The target, a zinc-ribbon domain-containing protein: MVTVMPAVAASSSWTDEDGTRLPSGDVHAWWRGQNQTLCGVPLHRARLGRFSHVLWIDAMWVHDTAAADTPVMAMCPRCTAATRPKRGRRADRARTRPRP

The starting design, a 63-residue minibinder: DVRRILRAFAKWLRESAPRSSPAIYRLQLRRLRRLKNENPEYAEIIEYYIRMAEEELERAEAA

Folding the sequences together gives this model.
Amino acid sequence: MVTVMPAVAASSSWTDEDGTRLPSGDVHAWWRGQNQTLCGVPLHRARLGRFSHVLWIDAMWVHDTAAADTPVMAMCPRCTAATRPKRGRRADRARTRPRP
Amino acid sequence: DVRRILRAFAKWLRESAPRSSPAIYRLQLRRLRRLKNENPEYAEIIEYYIRMAEEELERAEAA
């Protein structure tokens, strides 16, 4: 199946209670197989680890629900801009039409 | 601020299904349970979110 959502490359990691390796530190969107992030940062230069099993959208949700004084991820703003839907919220509103 | 965090969970549940992986739902469930224990005045709404996330986890694990 073709995936239209990039995975994650990040500068640090942690392991959850189920043994899943999860991203932390500086977090970037990254197409699997590429040697740089969506925003053009080379993985080796920035010492980013690959998280082929973590989608960028999931990392965003984990970030958005974190407590204010427990930041686990710094989401790259350029990658955030590069992954927003082409239609944005307009595509959601156009779902009924016919009409926004 | 607990209210902001709860709004973020509500948005996540509304917009992420069925896209999140089981590992993400397990993580978010642990966070919700912790939040419920720490904020008993919000226990009813948090339990509602927990039930929703548990349903989505079941769906994700069956896939």

The site centred on a helical stretch of the target carrying D58, W61, V62 and T65, with an acidic patch at D16, E17 and D18 nearby. The binder's first helix lay against W61 and T65, the loop after it reached D58, and its second helix spanned V62 and the acidic patch. All structures and binding outcomes here were computed, and none was measured.

The first candidate carried F9L, and the binder was predicted to hold the target less firmly. The binder's F9, in the first helix, had rested against target T65. With leucine there, no reliable pose emerged, so the idea that the site preferred a flat ring to a smaller, branched side chain remained an inference.

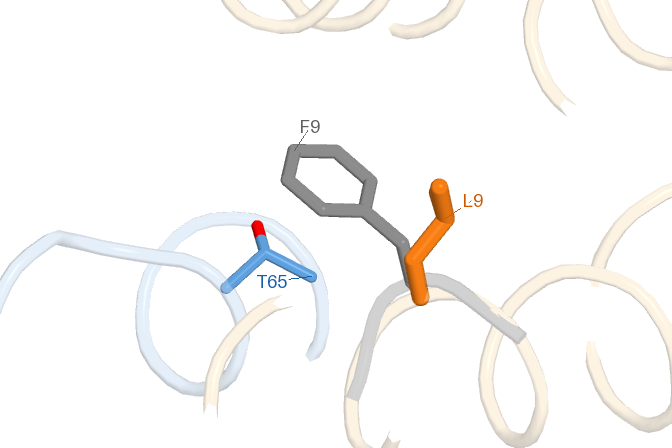
F9L near target T65, with the variant laid onto the earlier pose, the old side chain in gray, the new one in orange and the target in blue. Throughout, dashed lines are the polar contacts of just the one model drawn; the text follows the consensus of the predictions, so the two can differ.

Incorporating S16T reduced predicted affinity. Serine and threonine at this first-helix position both only grazed target W61. Elsewhere, the binder's R31 gained packing against target V62, while its E15 lost packing against W61. Threonine branches close to the backbone and may have sat awkwardly in the helix.

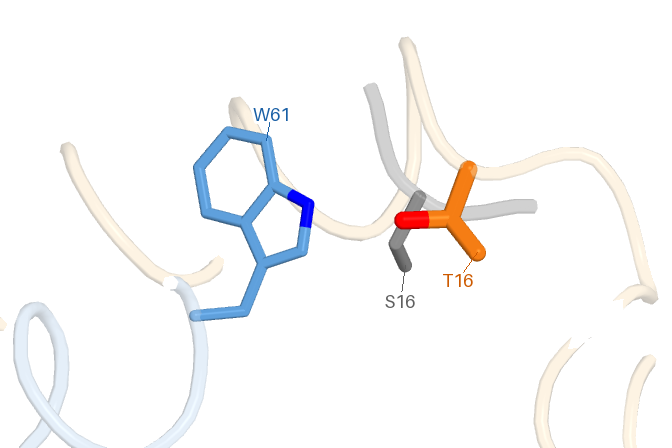
S16T beside target W61.

What F9Y and S16A together produced was weaker modelled binding. The binder's Y9 lay against target T65 as phenylalanine had, while A16 gave up serine's faint contact with target W61. Neither edit was tried alone, so the loss could not be assigned to either.

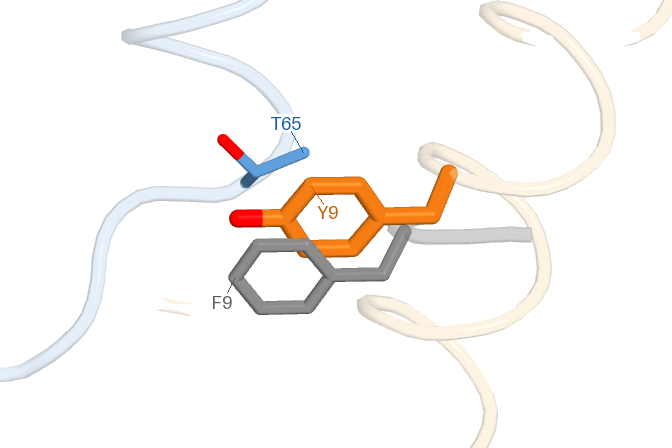
F9Y beside target T65.

The computed read on A23L was probably no real difference. In the second helix, leucine turned a glancing contact with target T20 into proper packing, and the binder's R34 settled against target D69. The added contact brought no evident benefit, and the starting design remained the running best.

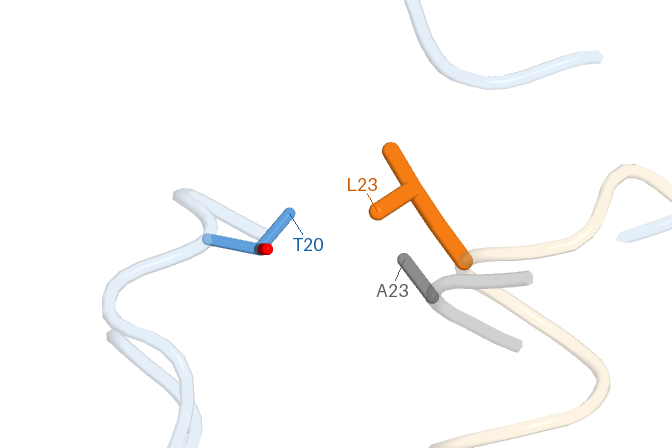
A23L next to target T20.

R19Y and Q28G were computed together against the running best, and the outcome was strongly positive for binding. In the binder's loop, R19 had lacked a steady partner, whereas Y19 lay against target M1, V4 and M5, nonpolar residues well suited to an aromatic ring. In the second helix, G28 gave up glutamine's hydrogen bond to target T65 and only brushed W61.

The pose also shifted. The binder's F9 now met target W61, its W12 hydrogen-bonded to D58, and its S21 bonded to the backbone of H53. In exchange, the binder's R4 lost its bond to the target's A66 backbone, and its A8 and E15 came off T65 and W61, respectively. Tyrosine may have supplied an anchor while glycine made room for the shift, but their contributions were not separated. Both edits were carried forward.

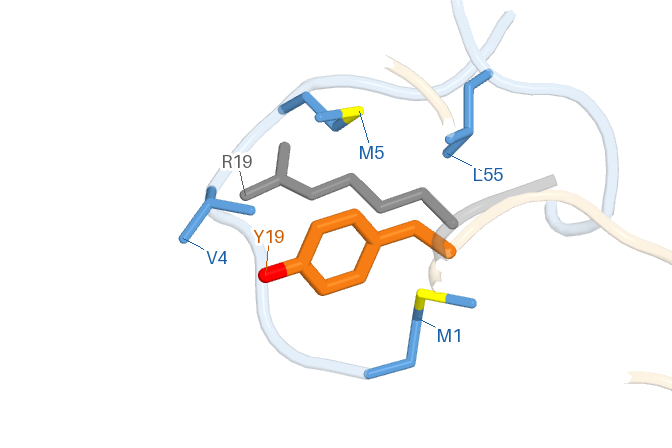
R19Y with target M1, V4, M5 and L55, the old binder laid onto the new pose.

The binder bearing R34D was predicted to perform like the running best. R34, in the second helix, had formed a salt bridge with target D69, and aspartate made no lasting contact. That bridge apparently contributed little, as is common when water competes for the charges. The edit was not kept.

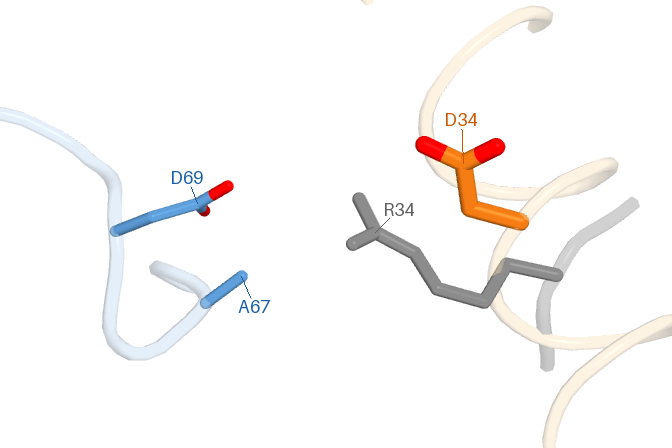
R34D near target A67 and D69.

With E15G, the modelled binder held the target less firmly. Both residues only skimmed target M5 and I57, and the binder even gained packing from W12 to target I57 and from L27 to target W61. The contacts did not explain the loss, although flexible glycine may have destabilised the first helix.

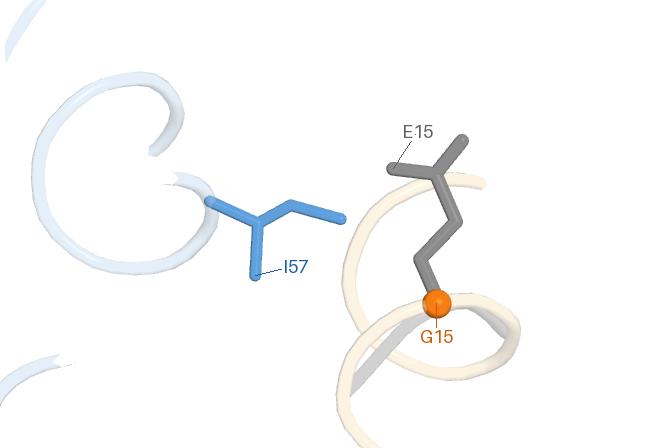
E15G beside target I57.

Incorporating F9H boosted predicted affinity. The binder's F9 had leaned on target W61. Histidine kept that contact, added a hydrogen bond to W61 and also packed against T65, while the binder's L27 gained packing on W61. A compact ring with polar nitrogens plausibly suited this partly polar surface, though leucine and tyrosine had been tried only before the pose shifted. F9H joined the running best.

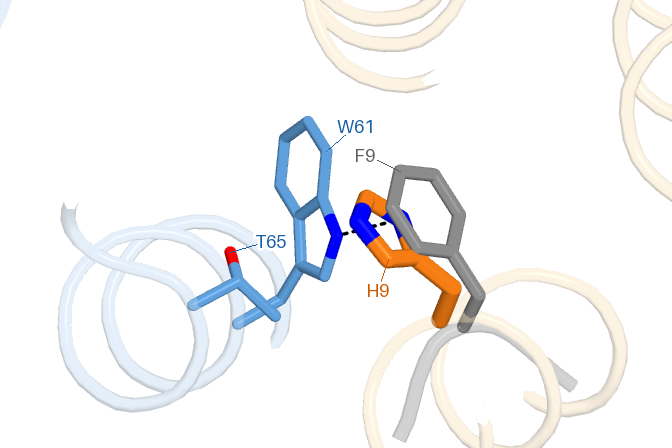
F9H with target W61 and T65.

What E15Y produced was weaker computed binding. Tyrosine packed against target I57, where glutamate had made only marginal contact with M5 and I57, so the contacts again gave no explanation. Since both a tiny and a bulky replacement fared worse, glutamate's charge or its preference for helices may have mattered more than its reach.

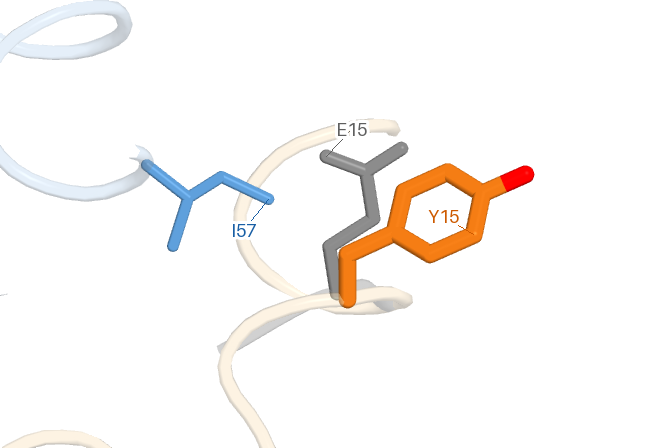
E15Y next to target I57.

The read on W12R was a large predicted loss in affinity. The binder's W12, in the first helix, had hydrogen-bonded to target D58 while resting against W61. Arginine still met W61 but lost the bond to D58 despite its complementary charge, and new packing between the binder's E15 and target I57 did not compensate. The rigid indole probably placed its hydrogen-bond donor in a way that a flexible chain could not.

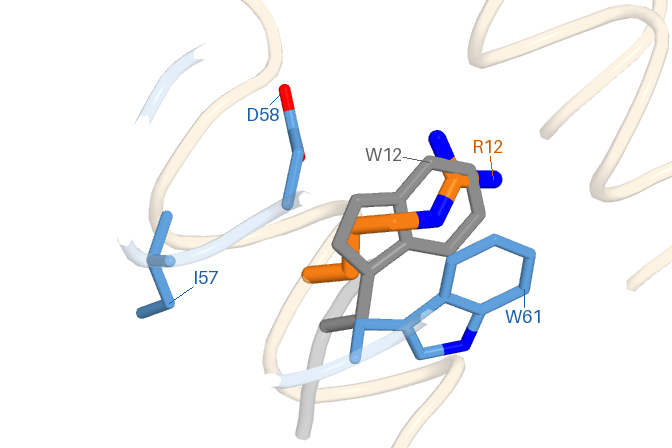
W12R among target I57, D58 and W61.

R31K was computed against the running best and came out positive for binding. In the second helix, lysine preserved arginine's packing on target W61 and its hydrogen bonds to the backbone and side chain of T65, dropping the bond to T70. The binder's I24 gained packing on target W61, and its L27 on target L22. The slimmer lysine tip may have let the helix seat more closely. The edit was carried forward.

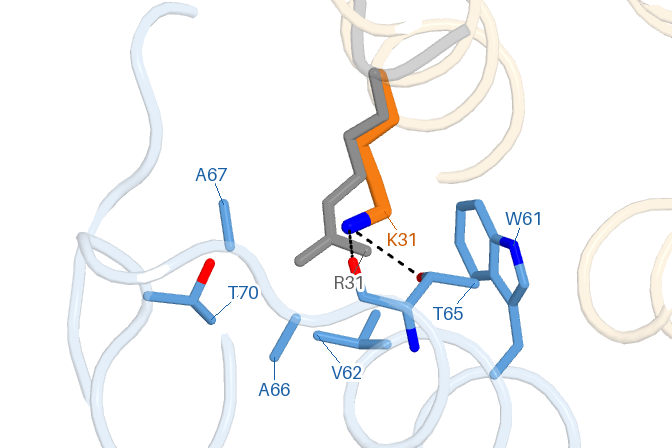
R31K with target W61, V62, T65, A66, A67 and T70.

The binder bearing R34E performed like the running best in the predictions. The salt bridge to target D69 disappeared, and the new glutamate sat near the like charge of target E17. Together with R34D, this suggested that charge at binder position 34 mattered little. Arginine stayed.

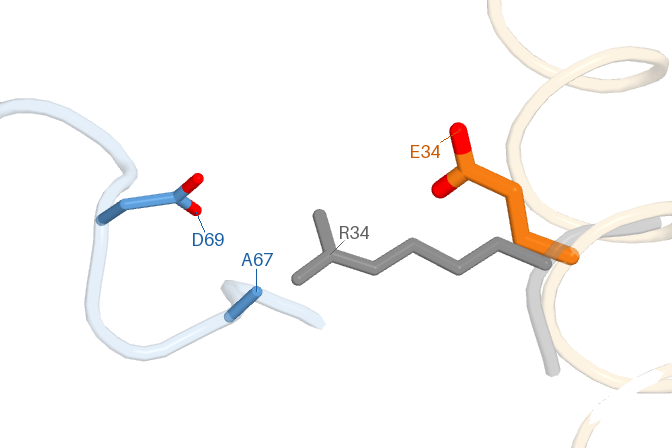
R34E near target A67 and D69.

With I24K, the binder was expected to hold the target far less firmly. Its I24, in the second helix, had nestled against target D58 and W61, and the lysine variant could not be placed with confidence. A nearby aspartate was apparently not enough to accommodate a charge where a nonpolar side chain had fitted.

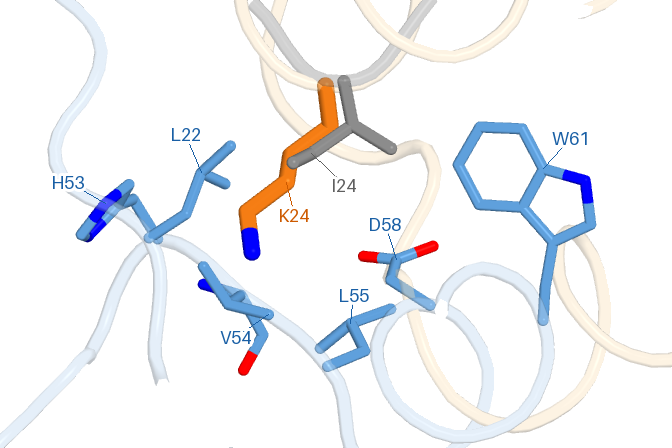
I24K laid onto the earlier pose, with target L22, H53, V54, L55, D58 and W61.

Incorporating S20R and I24V sharply reduced predicted affinity. In the binder's loop, R20 replaced serine's hydrogen bond to target D58 with packing and a salt bridge, while the shorter V24 kept D58 but lost W61. The binder's Y19 also lost target M5, and its R30 lost the bridge to E17, although R30 gained packing on target D16 and K31 on target T65. Crowding by arginine, a gap left by valine, or both could have been responsible.

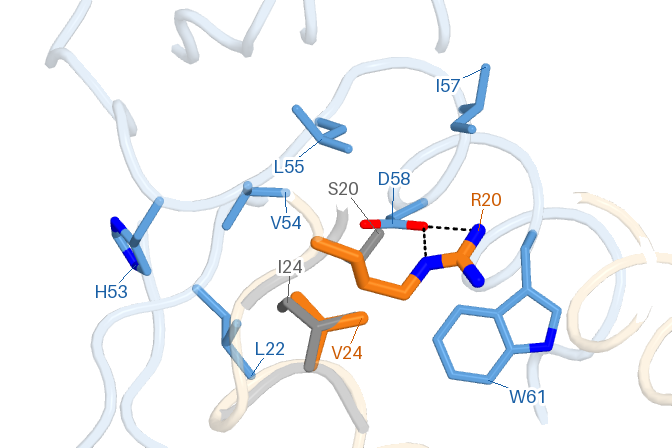
S20R and I24V with target residues including L22, H53, I57, D58 and W61.

What K31Q produced was much weaker modelled binding. Glutamine retained the packing on target W61 and the hydrogen bond to the T65 side chain, but not the bond to its backbone. The binder's L27 also came away from target L22. Lysine's longer reach and charged tip seemed important for engaging that backbone and keeping the second helix seated.

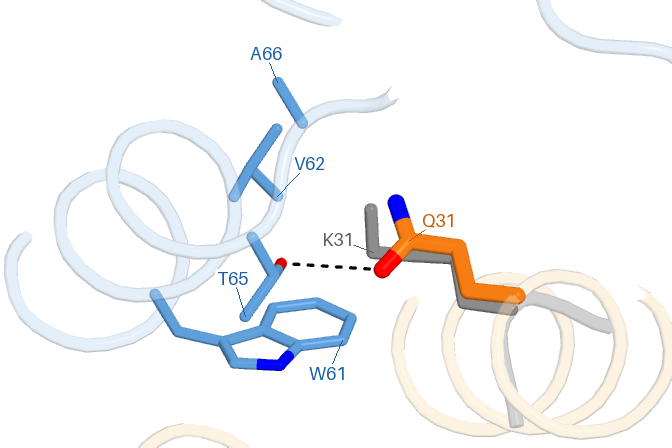
K31Q with target W61, V62, T65 and A66.

The computed read on E15M with I24V was a large loss in affinity. The contacts hardly accounted for it: the binder's M15 grazed target M5 and I57 as glutamate had, V24 still met target D58 and W61, and K31 gained packing on target T65. Other replacements of E15 had fared poorly, as had the other candidate containing I24V, so either edit could have contributed.

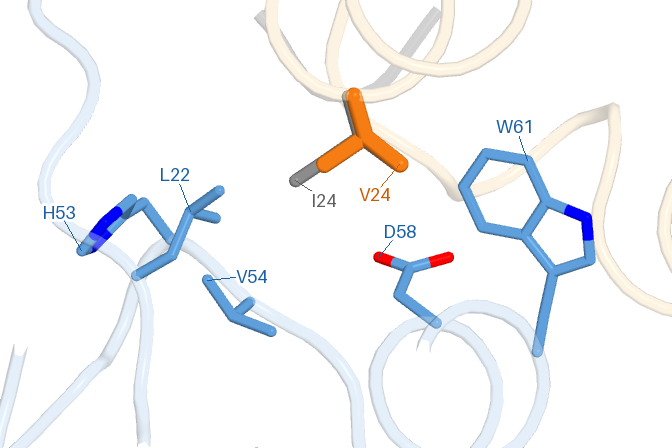
I24V with target L22, H53, V54, D58 and W61.

R30K and K31T, computed together against the running best, were strongly negative for binding. The binder's R30 had bridged target D16, E17 and D18 and packed against E17, whereas lysine kept only the bridge to D18. T31 lost lysine's contacts with target W61 and T65, and the binder's L27 again left target L22. Arginine's broad charged head probably suited the acidic cluster better, and threonine was probably too short, but the loss could not be divided between them.

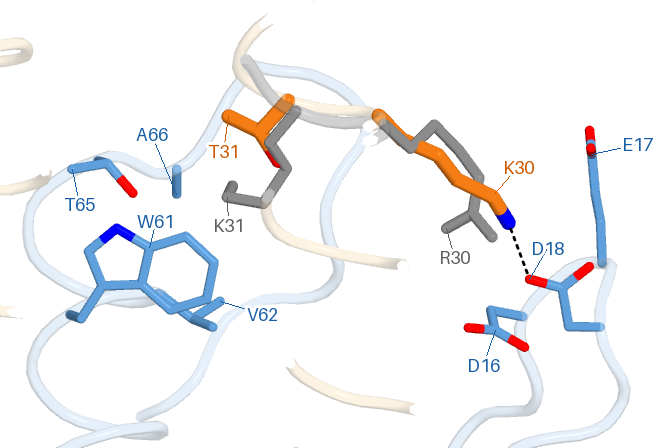
R30K and K31T with target D16, E17, D18, W61, V62, T65 and A66.

The overall best design combined F9H, R19Y, Q28G and R31K, and was predicted to bind far better than the start, with a confidently modelled interface: DVRRILRAHAKWLRESAPYSSPAIYRLGLRKLRRLKNENPEYAEIIEYYIRMAEEELERAEAA

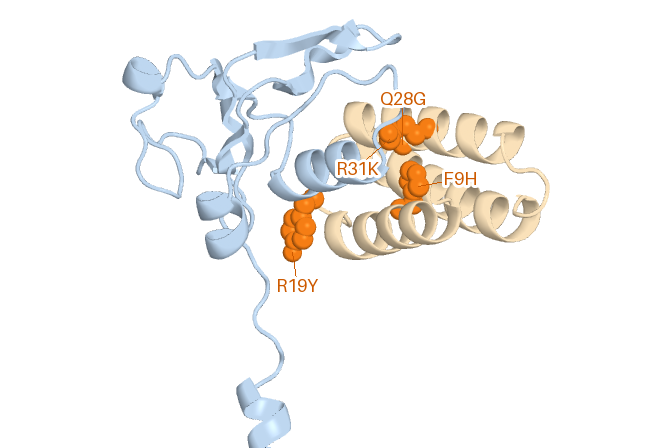
The whole final complex, with the target in pale blue, the binder in pale orange and the side chains that differ from the start as orange spheres.

The predictions favored a binder that surrounded target W61 and hydrogen-bonded to D58 and T65 on either side. On the binder's first helix, that meant a polar ring at H9 and a tryptophan at 12. In the loop, it meant an aromatic Y19 against target V4 and M5, introduced together with the small G28 in the second helix, and serines at 20 and 21 bonding to target D58 and the H53 backbone. On the second helix, the favored design had nonpolar I24 and L27 for packing, arginine at 30 facing the acidic patch, and lysine at 31 reaching the target's T65 backbone.

The predictions disfavored a positive charge at binder positions 12 or 24, a side chain shorter than lysine at 31, threonine at 16 in the starting pose, and every candidate that replaced E15 or trimmed I24. Position 34 tolerated charge reversal, and extra bulk at 23 gained nothing in the starting design. An added contact or salt bridge did not by itself ensure tighter predicted binding.